The target is phosphatidylinositol 4-kinase gamma 6 (PI4KG6) from Arabidopsis thaliana.

Target sequence: GVEPIPVNGGLGGAYYFRDEKGQSVAIVKPTDEEPFAPNNPKGFVGKALGQPGLKPSVRVGETGFREVAAYLLDYDHFANVPPTALVKITHSVFNVNDGMDGNKSREKKKLVSSKIASFQKFVPHDFDASDHGTSSFPVASVHRIGILDIRILNTDRHGGNLLVKKLDDGGVGRFGQVELIPIDHGLCLPETLEDPYFEWIHWPQASIPFSEEELDYIQSLDPVKDCEMLRRELPMIREACLRVLVLCTVFLKEAAVFGLCLAEIGEMMTREFRAGEEEPSELEMLCIEAKRLTTEQDVLSP

Starting nanobody (VHH), numbered sequentially along the chain: EVQLVESGGGLVQPGGSLTLSCAASGFEVSDQYLAWYRQAPGKKRELVAGIYAGGSTRYADSVKGRFTISRDNAKNSVYLQMNSLRAEDTAVYYCAAGYSWDSFYHGSFDYWGQGTLVTVSS

Modelled complex:
Amino acid sequence: GVEPIPVNGGLGGAYYFRDEKGQSVAIVKPTDEEPFAPNNPKGFVGKALGQPGLKPSVRVGETGFREVAAYLLDYDHFANVPPTALVKITHSVFNVNDGMDGNKSREKKKLVSSKIASFQKFVPHDFDASDHGTSSFPVASVHRIGILDIRILNTDRHGGNLLVKKLDDGGVGRFGQVELIPIDHGLCLPETLEDPYFEWIHWPQASIPFSEEELDYIQSLDPVKDCEMLRRELPMIREACLRVLVLCTVFLKEAAVFGLCLAEIGEMMTREFRAGEEEPSELEMLCIEAKRLTTEQDVLSP
Amino acid sequence: EVQLVESGGGLVQPGGSLTLSCAASGFEVSDQYLAWYRQAPGKKRELVAGIYAGGSTRYADSVKGRFTISRDNAKNSVYLQMNSLRAEDTAVYYCAAGYSWDSFYHGSFDYWGQGTLVTVSS
């Protein structure tokens, strides 16, 4: 194979791994090169693994298993999340800052570090949603991605995290047809309810009611089974993250049955900024009231 | 000030059992990463057993089926139940605690106890 290429964008360490023809096949993100992590190659250091990170509810060194969790939760590739796994990988391209190896980094000894990293299949694409008009995006694609984003309380779903691939194979649907590929799920499943970021709330597709197929998918979701699967596949995941998953999935299922569209559900989960202060979301208010009622009955609910 | 204090070590015959305890102060054991390591004379410190924040456990192959790690959040303590002890289990046993799951990979826990000696002699 050929030498991996560091990715220039973003705040953390990331690398394109390529095949023998020089074509990218994977993107690799070491856990100790995240923003604020000790081996961050872009100068964003200063915290230890396990401390609160870029988002207080997502700790340093813990975005990699969240990337994998988003993939594992995407049953039947419904939202089209690229295949993702945690791997142990050794390569000299990975960054090591002087404080990490102590006092020796010798060229003849050349410390080649093994790292835990997320390994995601590279998907060829033409641009991202920040560089493309959104009106042409298929309604079903926006809905399927939004359903995933709600379940995982994604705090970072912006246009830059949606890859766009023009569909010109076979000729069918060439005019305006695109495939959306959601990426960068490292800031999902926060340890507490937090203000999500769902750029799609303002897209016209999000205001269209869910199709019958989408409603059937939502109703088939089982957050208890989700948690059992994640505990088995990602034993390092924190229970606080799983409680957020359960809460958001239950909310999605109830809201969809009530007849709310994607945009309305997203709005209920989003905090408002009023008079210079951030206010709790409607979902957070419901949880506060439910907790108050169960405390009066000496019974706690999530 | 974080302190991890091990107890329960001692002399035991082969085939015997022993329970090690680690009392934590200044560090909440709930939802964190905890481990027992051991170091025999002249050897490197090695992982014996670990417990992840969510409760999943892992064991060194040499102790699997004989040792059990557990956590008691109410007492803020970590335990290692050691059964069917062998001479090669003789070592100083250390309790370790930290905030990152990566610690199991690198052996770089944030806090360590002073150790408790276990001697298995025939």
């Amino acid at each position: 194979g050929v030498e991996p290429i560091p990715v220039n964008g973003g705040l953390g360490g990331a690398y394109y791994f390529r095949d023998e023809k020089g074509q990218s096949v994977a993107i690799v993100k070491p856990t100790d090169e995240e923003p604020f992590a000790p081996n961050n190659p872009k100068g964003f250091v200063g915290k230890a693994l396990g401390q609160p990170g870029l988002k207080p509810s997502v700790r340093v060194g813990e975005t990699g298993f969240r990337e994998v969790a988003a993939y594992l939760l995407d049953y039947d590739h419904f939202a089209n999340v690229p295949p993702t796994a945690l791997v142990k990988i050794t390569h000299s391209v990975f960054n090591v800052n002087d404080g990490m190896d102590g006092n020796k980094s010798r060229e003849k000894k050349k410390l080649v570090s093994s790292k835990i990293a997320s390994f995601q299949k590279f998907v060829p694409h033409d641009f991202d949603a920040s560089d493309h008009g959104t009106s042409s995006f298929p309604v079903a694609s926006v809905h399927r991605i939004g359903i995933l984003d709600i379940r995982i309380l994604n705090t970072d779903r912006h246009g830059g995290n949606l890859l766009v691939k023009k569909l010109d194979d076979g000729g069918v649907g060439r005019f305006g047809q695109v495939e959306l590929i959601p990426i960068d799920h490292g800031l999902c499943l926060p340890e507490t309810l937090e203000d999500p970021y769902f750029e799609w709330i303002h897209w016209p597709q999000a205001s269209i009611p869910f199709s019958e197929e989408e409603l059937d998918y939502i109703q088939s979701l089982d957050p208890v089974k989700d948690c059992e699967m994640l505990r088995r596949e990602l034993p390092m995941i924190r229970e606080a993250c799983l409680r957020v998953l359960v809460l958001c999935t239950v909310f999605l299922k109830e809201a969809a049955v009530f007849g709310l569209c994607l945009a309305e559900i997203g709005e209920m989960m989003t905090r408002e900024f009023r008079a210079g202060e951030e206010e709790p979301s409607e979902l957070e208010m419901l949880c506060i009231e439910a907790k108050r009622l169960t405390t009066e009955q000496d019974v706690l609910s999530p | 000030e974080v302190q991890l204090v091990e107890s329960g070590g001692g002399l035991v015959q082969p085939g015997g059992s022993l329970t090690l305890s680690c009392a934590a102060s200044g560090f909440e054991v709930s939802d964190q990463y905890l481990a027992w390591y051991r170091q025999a004379p002249g050897k490197k410190r090695e992982l014996v057993a670990g417990i992840y924040a969510g409760g999943s456990t892992r064991y060194a192959d040499s102790v699997k089926g004989r040792f059990t790690i557990s956590r008691d959040n109410a007492k803020n303590s970590v335990y290692l139940q050691m059964n069917s002890l062998r001479a090669e289990d003789t070592a100083v046993y250390y309790c370790a605690a930290g905030y990152s799951w990566d610690s199991f990979y690198h052996g770089s826990f944030d806090y360590w106890g002073q150790g408790t000696l276990v001697t298995v002699s025939s």

All structures and binding outcomes here are computed from models of the complex, and none is measured.

Design 1 makes the swap Y99E in the binder's CDR3 and is predicted to impair binding relative to the starting nanobody. An aromatic ring gives way to a negatively charged side chain. Neither version docks reliably, so no particular contact explains the difference, and the starting sequence remains the current lead.

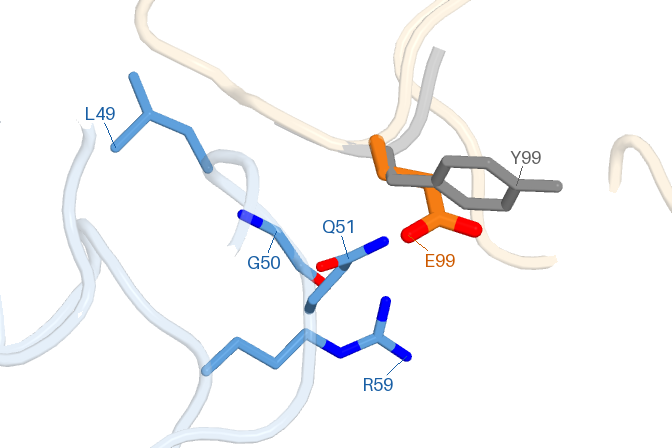
Y99E is shown with target L49, G50, Q51 and R59, with the old side chain in gray, the new one in orange and target residues in blue. Each close-up shows one of several predicted models, with close polar atoms joined by dashes; a bond that most other predictions lack is treated as absent in the text.

Design 2 carries D102S, also in CDR3, and predicted affinity falls. Serine removes the negative charge but keeps the position small and polar. The binder's placement is again too uncertain to show why this is unfavorable.

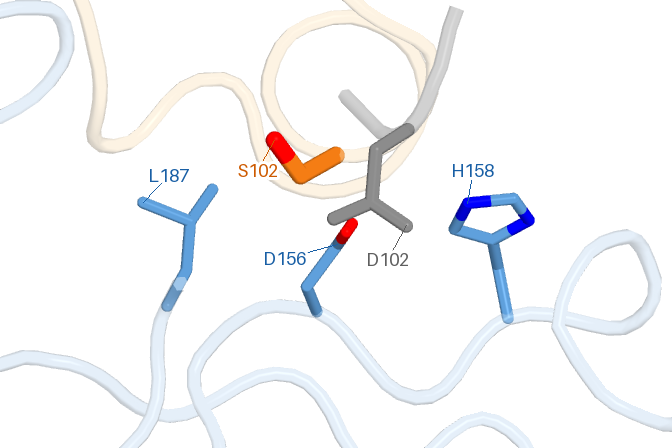
D102S is shown with target D156, H158 and L187, with the old binder laid onto the new pose.

Design 3, A53G in CDR2, is predicted to be deleterious. Glycine removes a methyl group and may loosen the loop, although there is no dependable pose to support that inference.

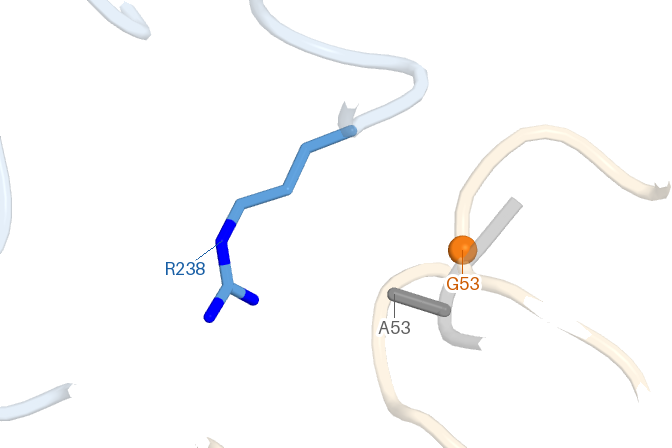
A53G is shown with target R238.

Design 4 combines Q32N in CDR1 with A53S in CDR2, and the modelled interaction gets stronger. The binder now adopts a defined pose. Its S53 hydrogen-bonds to the backbone of target M236, while N32, a shorter amide than glutamine, only grazes target R59 and R238. A small hydroxyl side chain plausibly suits the exposed backbone of this target loop, but the effects of the two swaps cannot be separated. Both are carried forward in the current lead.

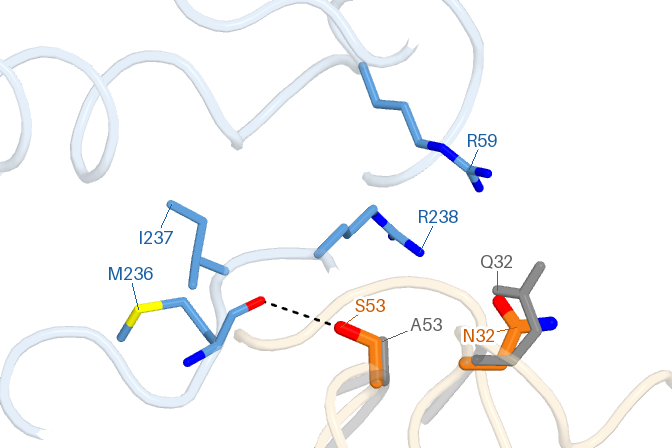
Q32N and A53S are shown with target R59, M236, I237 and R238.

Design 5 pairs the reversion S53A with W101F in CDR3, and predicted affinity falls sharply. In the current lead, W101 lies against target T31, F65, I116 and M236 and hydrogen-bonds to the backbone of target G61. Phenylalanine offers this largely hydrophobic patch a smaller ring with no hydrogen-bond donor, and alanine lacks the hydroxyl of S53. The variant has no reliable pose, and either swap or both could be responsible.

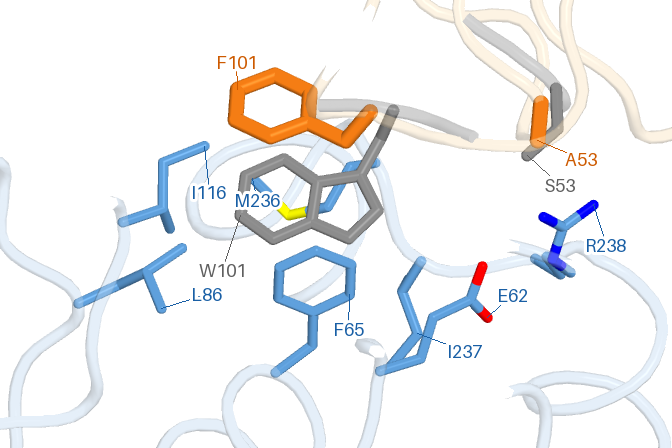
S53A and W101F are shown with target E62, F65, L86, I116, M236, I237 and R238.

Design 6 introduces Y33W in CDR1 and is predicted to impair binding severely. Binder Y33 hydrogen-bonds to the backbone of target M236 and rests against both M236 and R238. With tryptophan, the binder can no longer be placed with confidence. The bulkier ring probably cannot reproduce the fit and hydrogen-bond geometry of tyrosine.

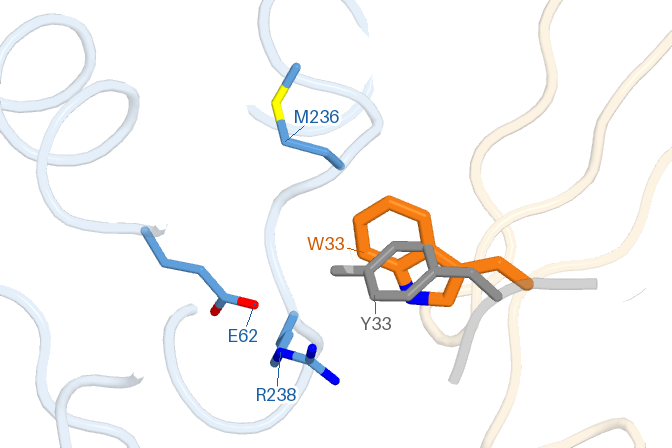
Y33W is shown with target E62, M236 and R238.

Design 7 makes two CDR2 swaps, S53A and S56E, and the modelled interaction gets weaker. In the current lead, S53 bonds to the target backbone at M236 and S56 sits against target P235. The variant loses the hydroxyl at 53 and puts a charge where serine meets a nonpolar ring. Either could be costly, but its pose is too uncertain to tell.

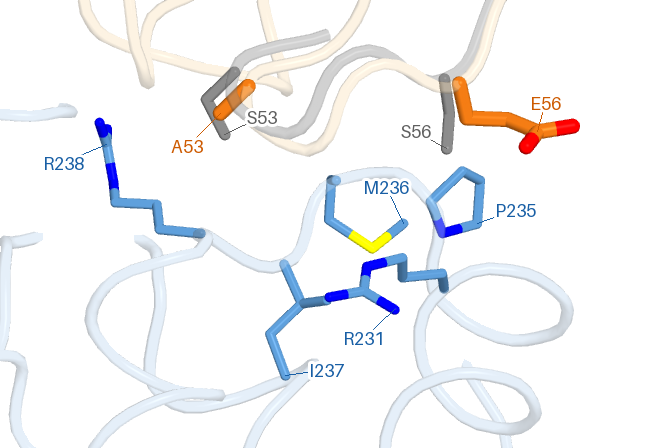
S53A and S56E are shown with target R231, P235, M236, I237 and R238.

Design 8, with N32H and S53A, is predicted to be strongly deleterious. Histidine adds bulk where binder N32 only brushes target R59 and R238, and the defined pose is lost. All three variants that restore A53 lose the pose, which suggests that serine matters here, although none tests the reversion alone. Design 4 remains the current lead.

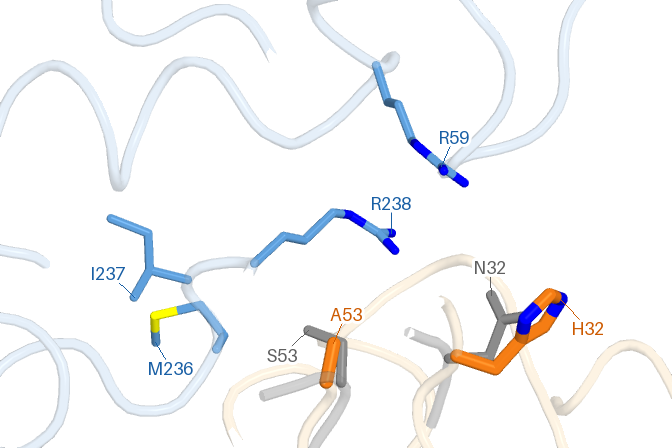
N32H and S53A are shown with target R59, M236, I237 and R238.

Design 9 places D102L in CDR3, and predicted affinity rises sharply. Binder D102 touches target L49 and forms a salt bridge with target K104. Leucine gives up the salt bridge, keeps the L49 contact and also packs against target T31, G61 and I116. Elsewhere, binder Y33 loses its packing against target M236 but retains the hydrogen bond. Burying a hydrophobic side chain appears to outweigh these losses. Removing the charge is unlikely to be the whole explanation, since D102S is unfavorable in the starting background. This design becomes the current lead.

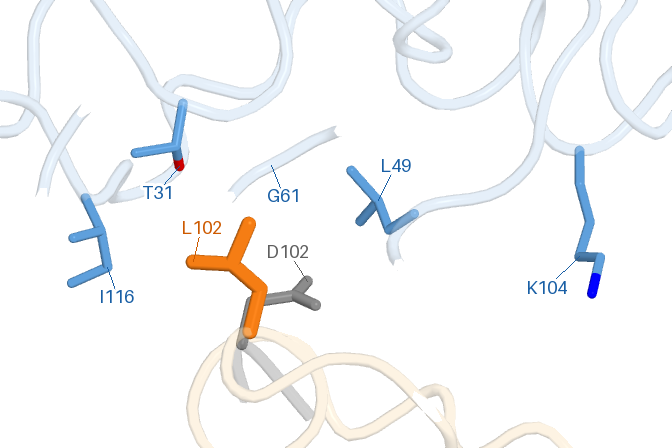
D102L is shown with target T31, L49, G61, K104 and I116.

Design 10 carries Y33Q and is predicted to impair binding. Glutamine loses the tyrosine's hydrogen bond to the target M236 backbone and scarcely reaches target R238. CDR3 contacts also shift: binder W101 trades target L86 for E62, and binder L102 loses target T31. Together with Y33W, this suggests that the position needs both the ring and the hydroxyl of tyrosine.

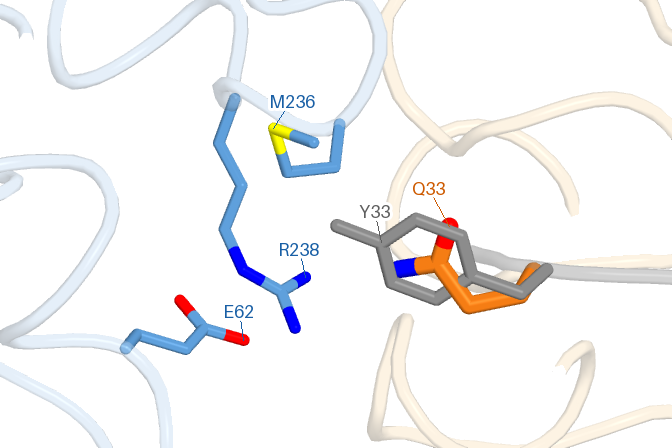
Y33Q is shown with target E62, M236 and R238.

Design 11, H106D in CDR3, is predicted to be neutral. Histidine makes only glancing contact with target L49 and S114, and aspartate makes no persistent contact at all. There seems to be little to lose here, and the swap is not kept.

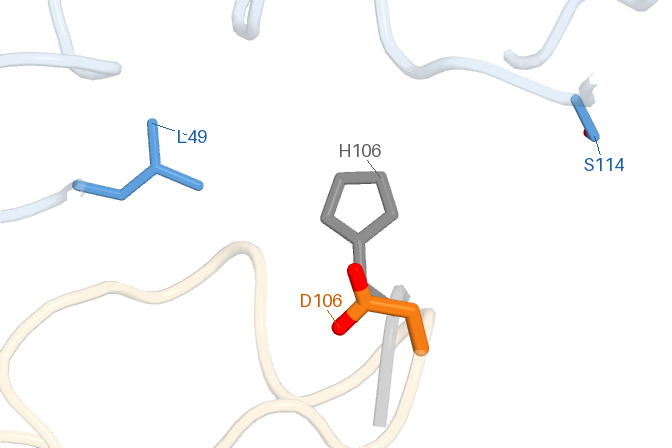
H106D is shown with target L49 and S114.

Design 12 makes the swap L102N, and the modelled interaction gets weaker. Asparagine still meets target L49 and forms hydrogen bonds to target T31 and the G61 backbone, but lacks leucine's packing against target I116. Binder W101 gains contacts with target T31 and E62, while binder S56 loses target P235. The new hydrogen bonds probably fail to repay the cost of stripping water from an amide and giving up nonpolar contact. L102 stays.

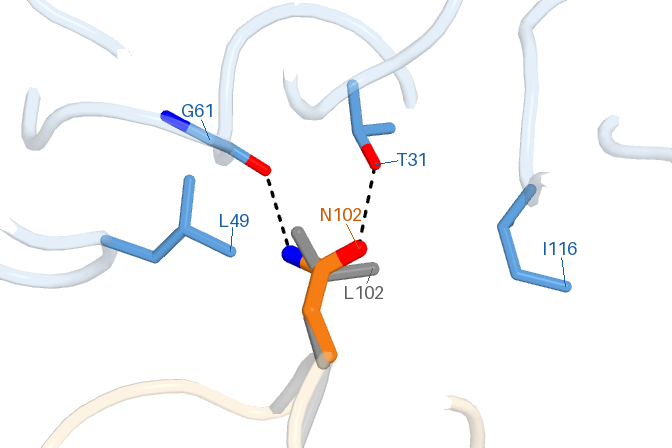
L102N is shown with target T31, L49, G61 and I116.

Design 13 introduces H106Y and is predicted to improve binding. Where histidine only skims target L49 and S114, tyrosine hydrogen-bonds to the backbone of I116 in a target strand. Its greater length plausibly reaches a partner that histidine and aspartate do not. Relative to design 9, binder S53 also gains hydrogen bonds to the backbone of target M236 and I237, so better seating of CDR2 may contribute. This design becomes the current lead.

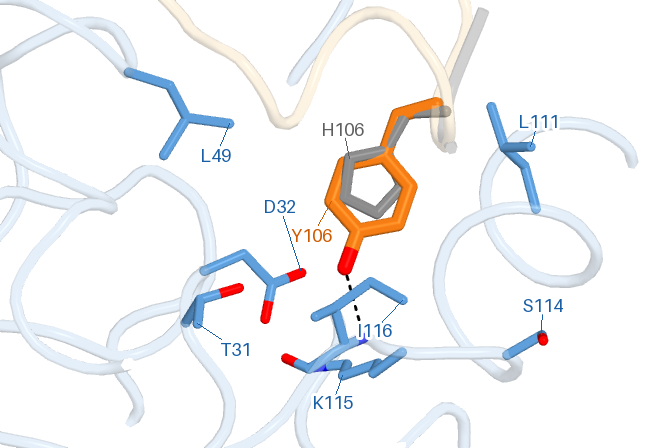
H106Y is shown with target T31, D32, L49, L111, S114, K115 and I116.

Design 14 combines S56I in CDR2 with G107D in CDR3, and predicted affinity is essentially unchanged. Isoleucine rests against target P235 as serine does, and binder position 107 has no lasting target contact in either form. Elsewhere, binder D31 gains packing against target E239 and a hydrogen bond to the target A240 backbone, and binder N32 bonds to target R59. However, the backbones of binder D31 and Y99 lose their hydrogen bonds to target R238. These changes may offset one another, and neither swap is kept.

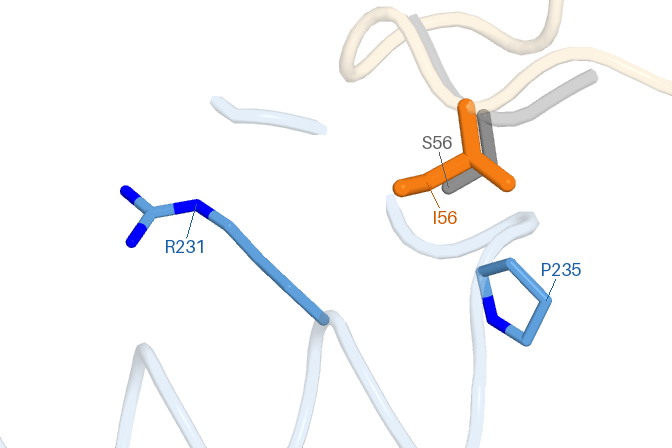
S56I is shown with target R231 and P235.

Design 13 ranks highest overall. It carries Q32N, A53S, D102L and H106Y and is predicted to bind far better than the starting nanobody, with moderate confidence in the modelled interface.

Its sequence: EVQLVESGGGLVQPGGSLTLSCAASGFEVSDNYLAWYRQAPGKKRELVAGIYSGGSTRYADSVKGRFTISRDNAKNSVYLQMNSLRAEDTAVYYCAAGYSWLSFYYGSFDYWGQGTLVTVSS

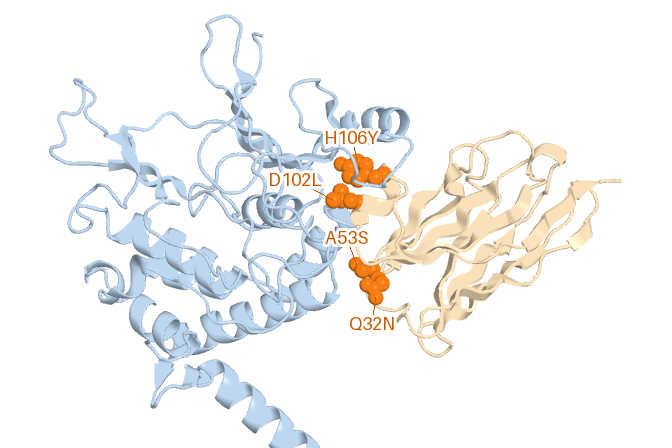
The whole final complex is shown with the target in pale blue, the binder in pale orange and the side chains that differ from the start as orange spheres.

The predictions favor a binder that engages two neighboring parts of this target. The first is the largely hydrophobic surface formed by target T31, L49, G61, F65, L86 and I116, which CDR3 covers. Here the models favor a large aromatic at binder position 101, where tryptophan also bonds to the target G61 backbone, although its replacement is tested only alongside another swap. Position 102 does best with hydrophobic leucine, and position 106 with a tyrosine that reaches the target I116 backbone. Binder Y99, S100 and Y105 add packing against target G50, L49 and I116, respectively.

The second is the target loop from P235 to R238, where the predictions favor hydrogen bonds to the backbone from a tyrosine at binder position 33 and, on less direct evidence, a serine at 53. Binder Y52 and S56 rest against target P235, and the backbones of binder D31 and Y99 hold target R238.

The predictions argue against aspartate, serine or asparagine at binder position 102, even where these offer a salt bridge or extra hydrogen bonds. They also disfavor tryptophan or glutamine at 33 and the tested combinations that remove S53 or W101. The paired swaps at binder positions 56 and 107 appear tolerated but bring no predicted gain.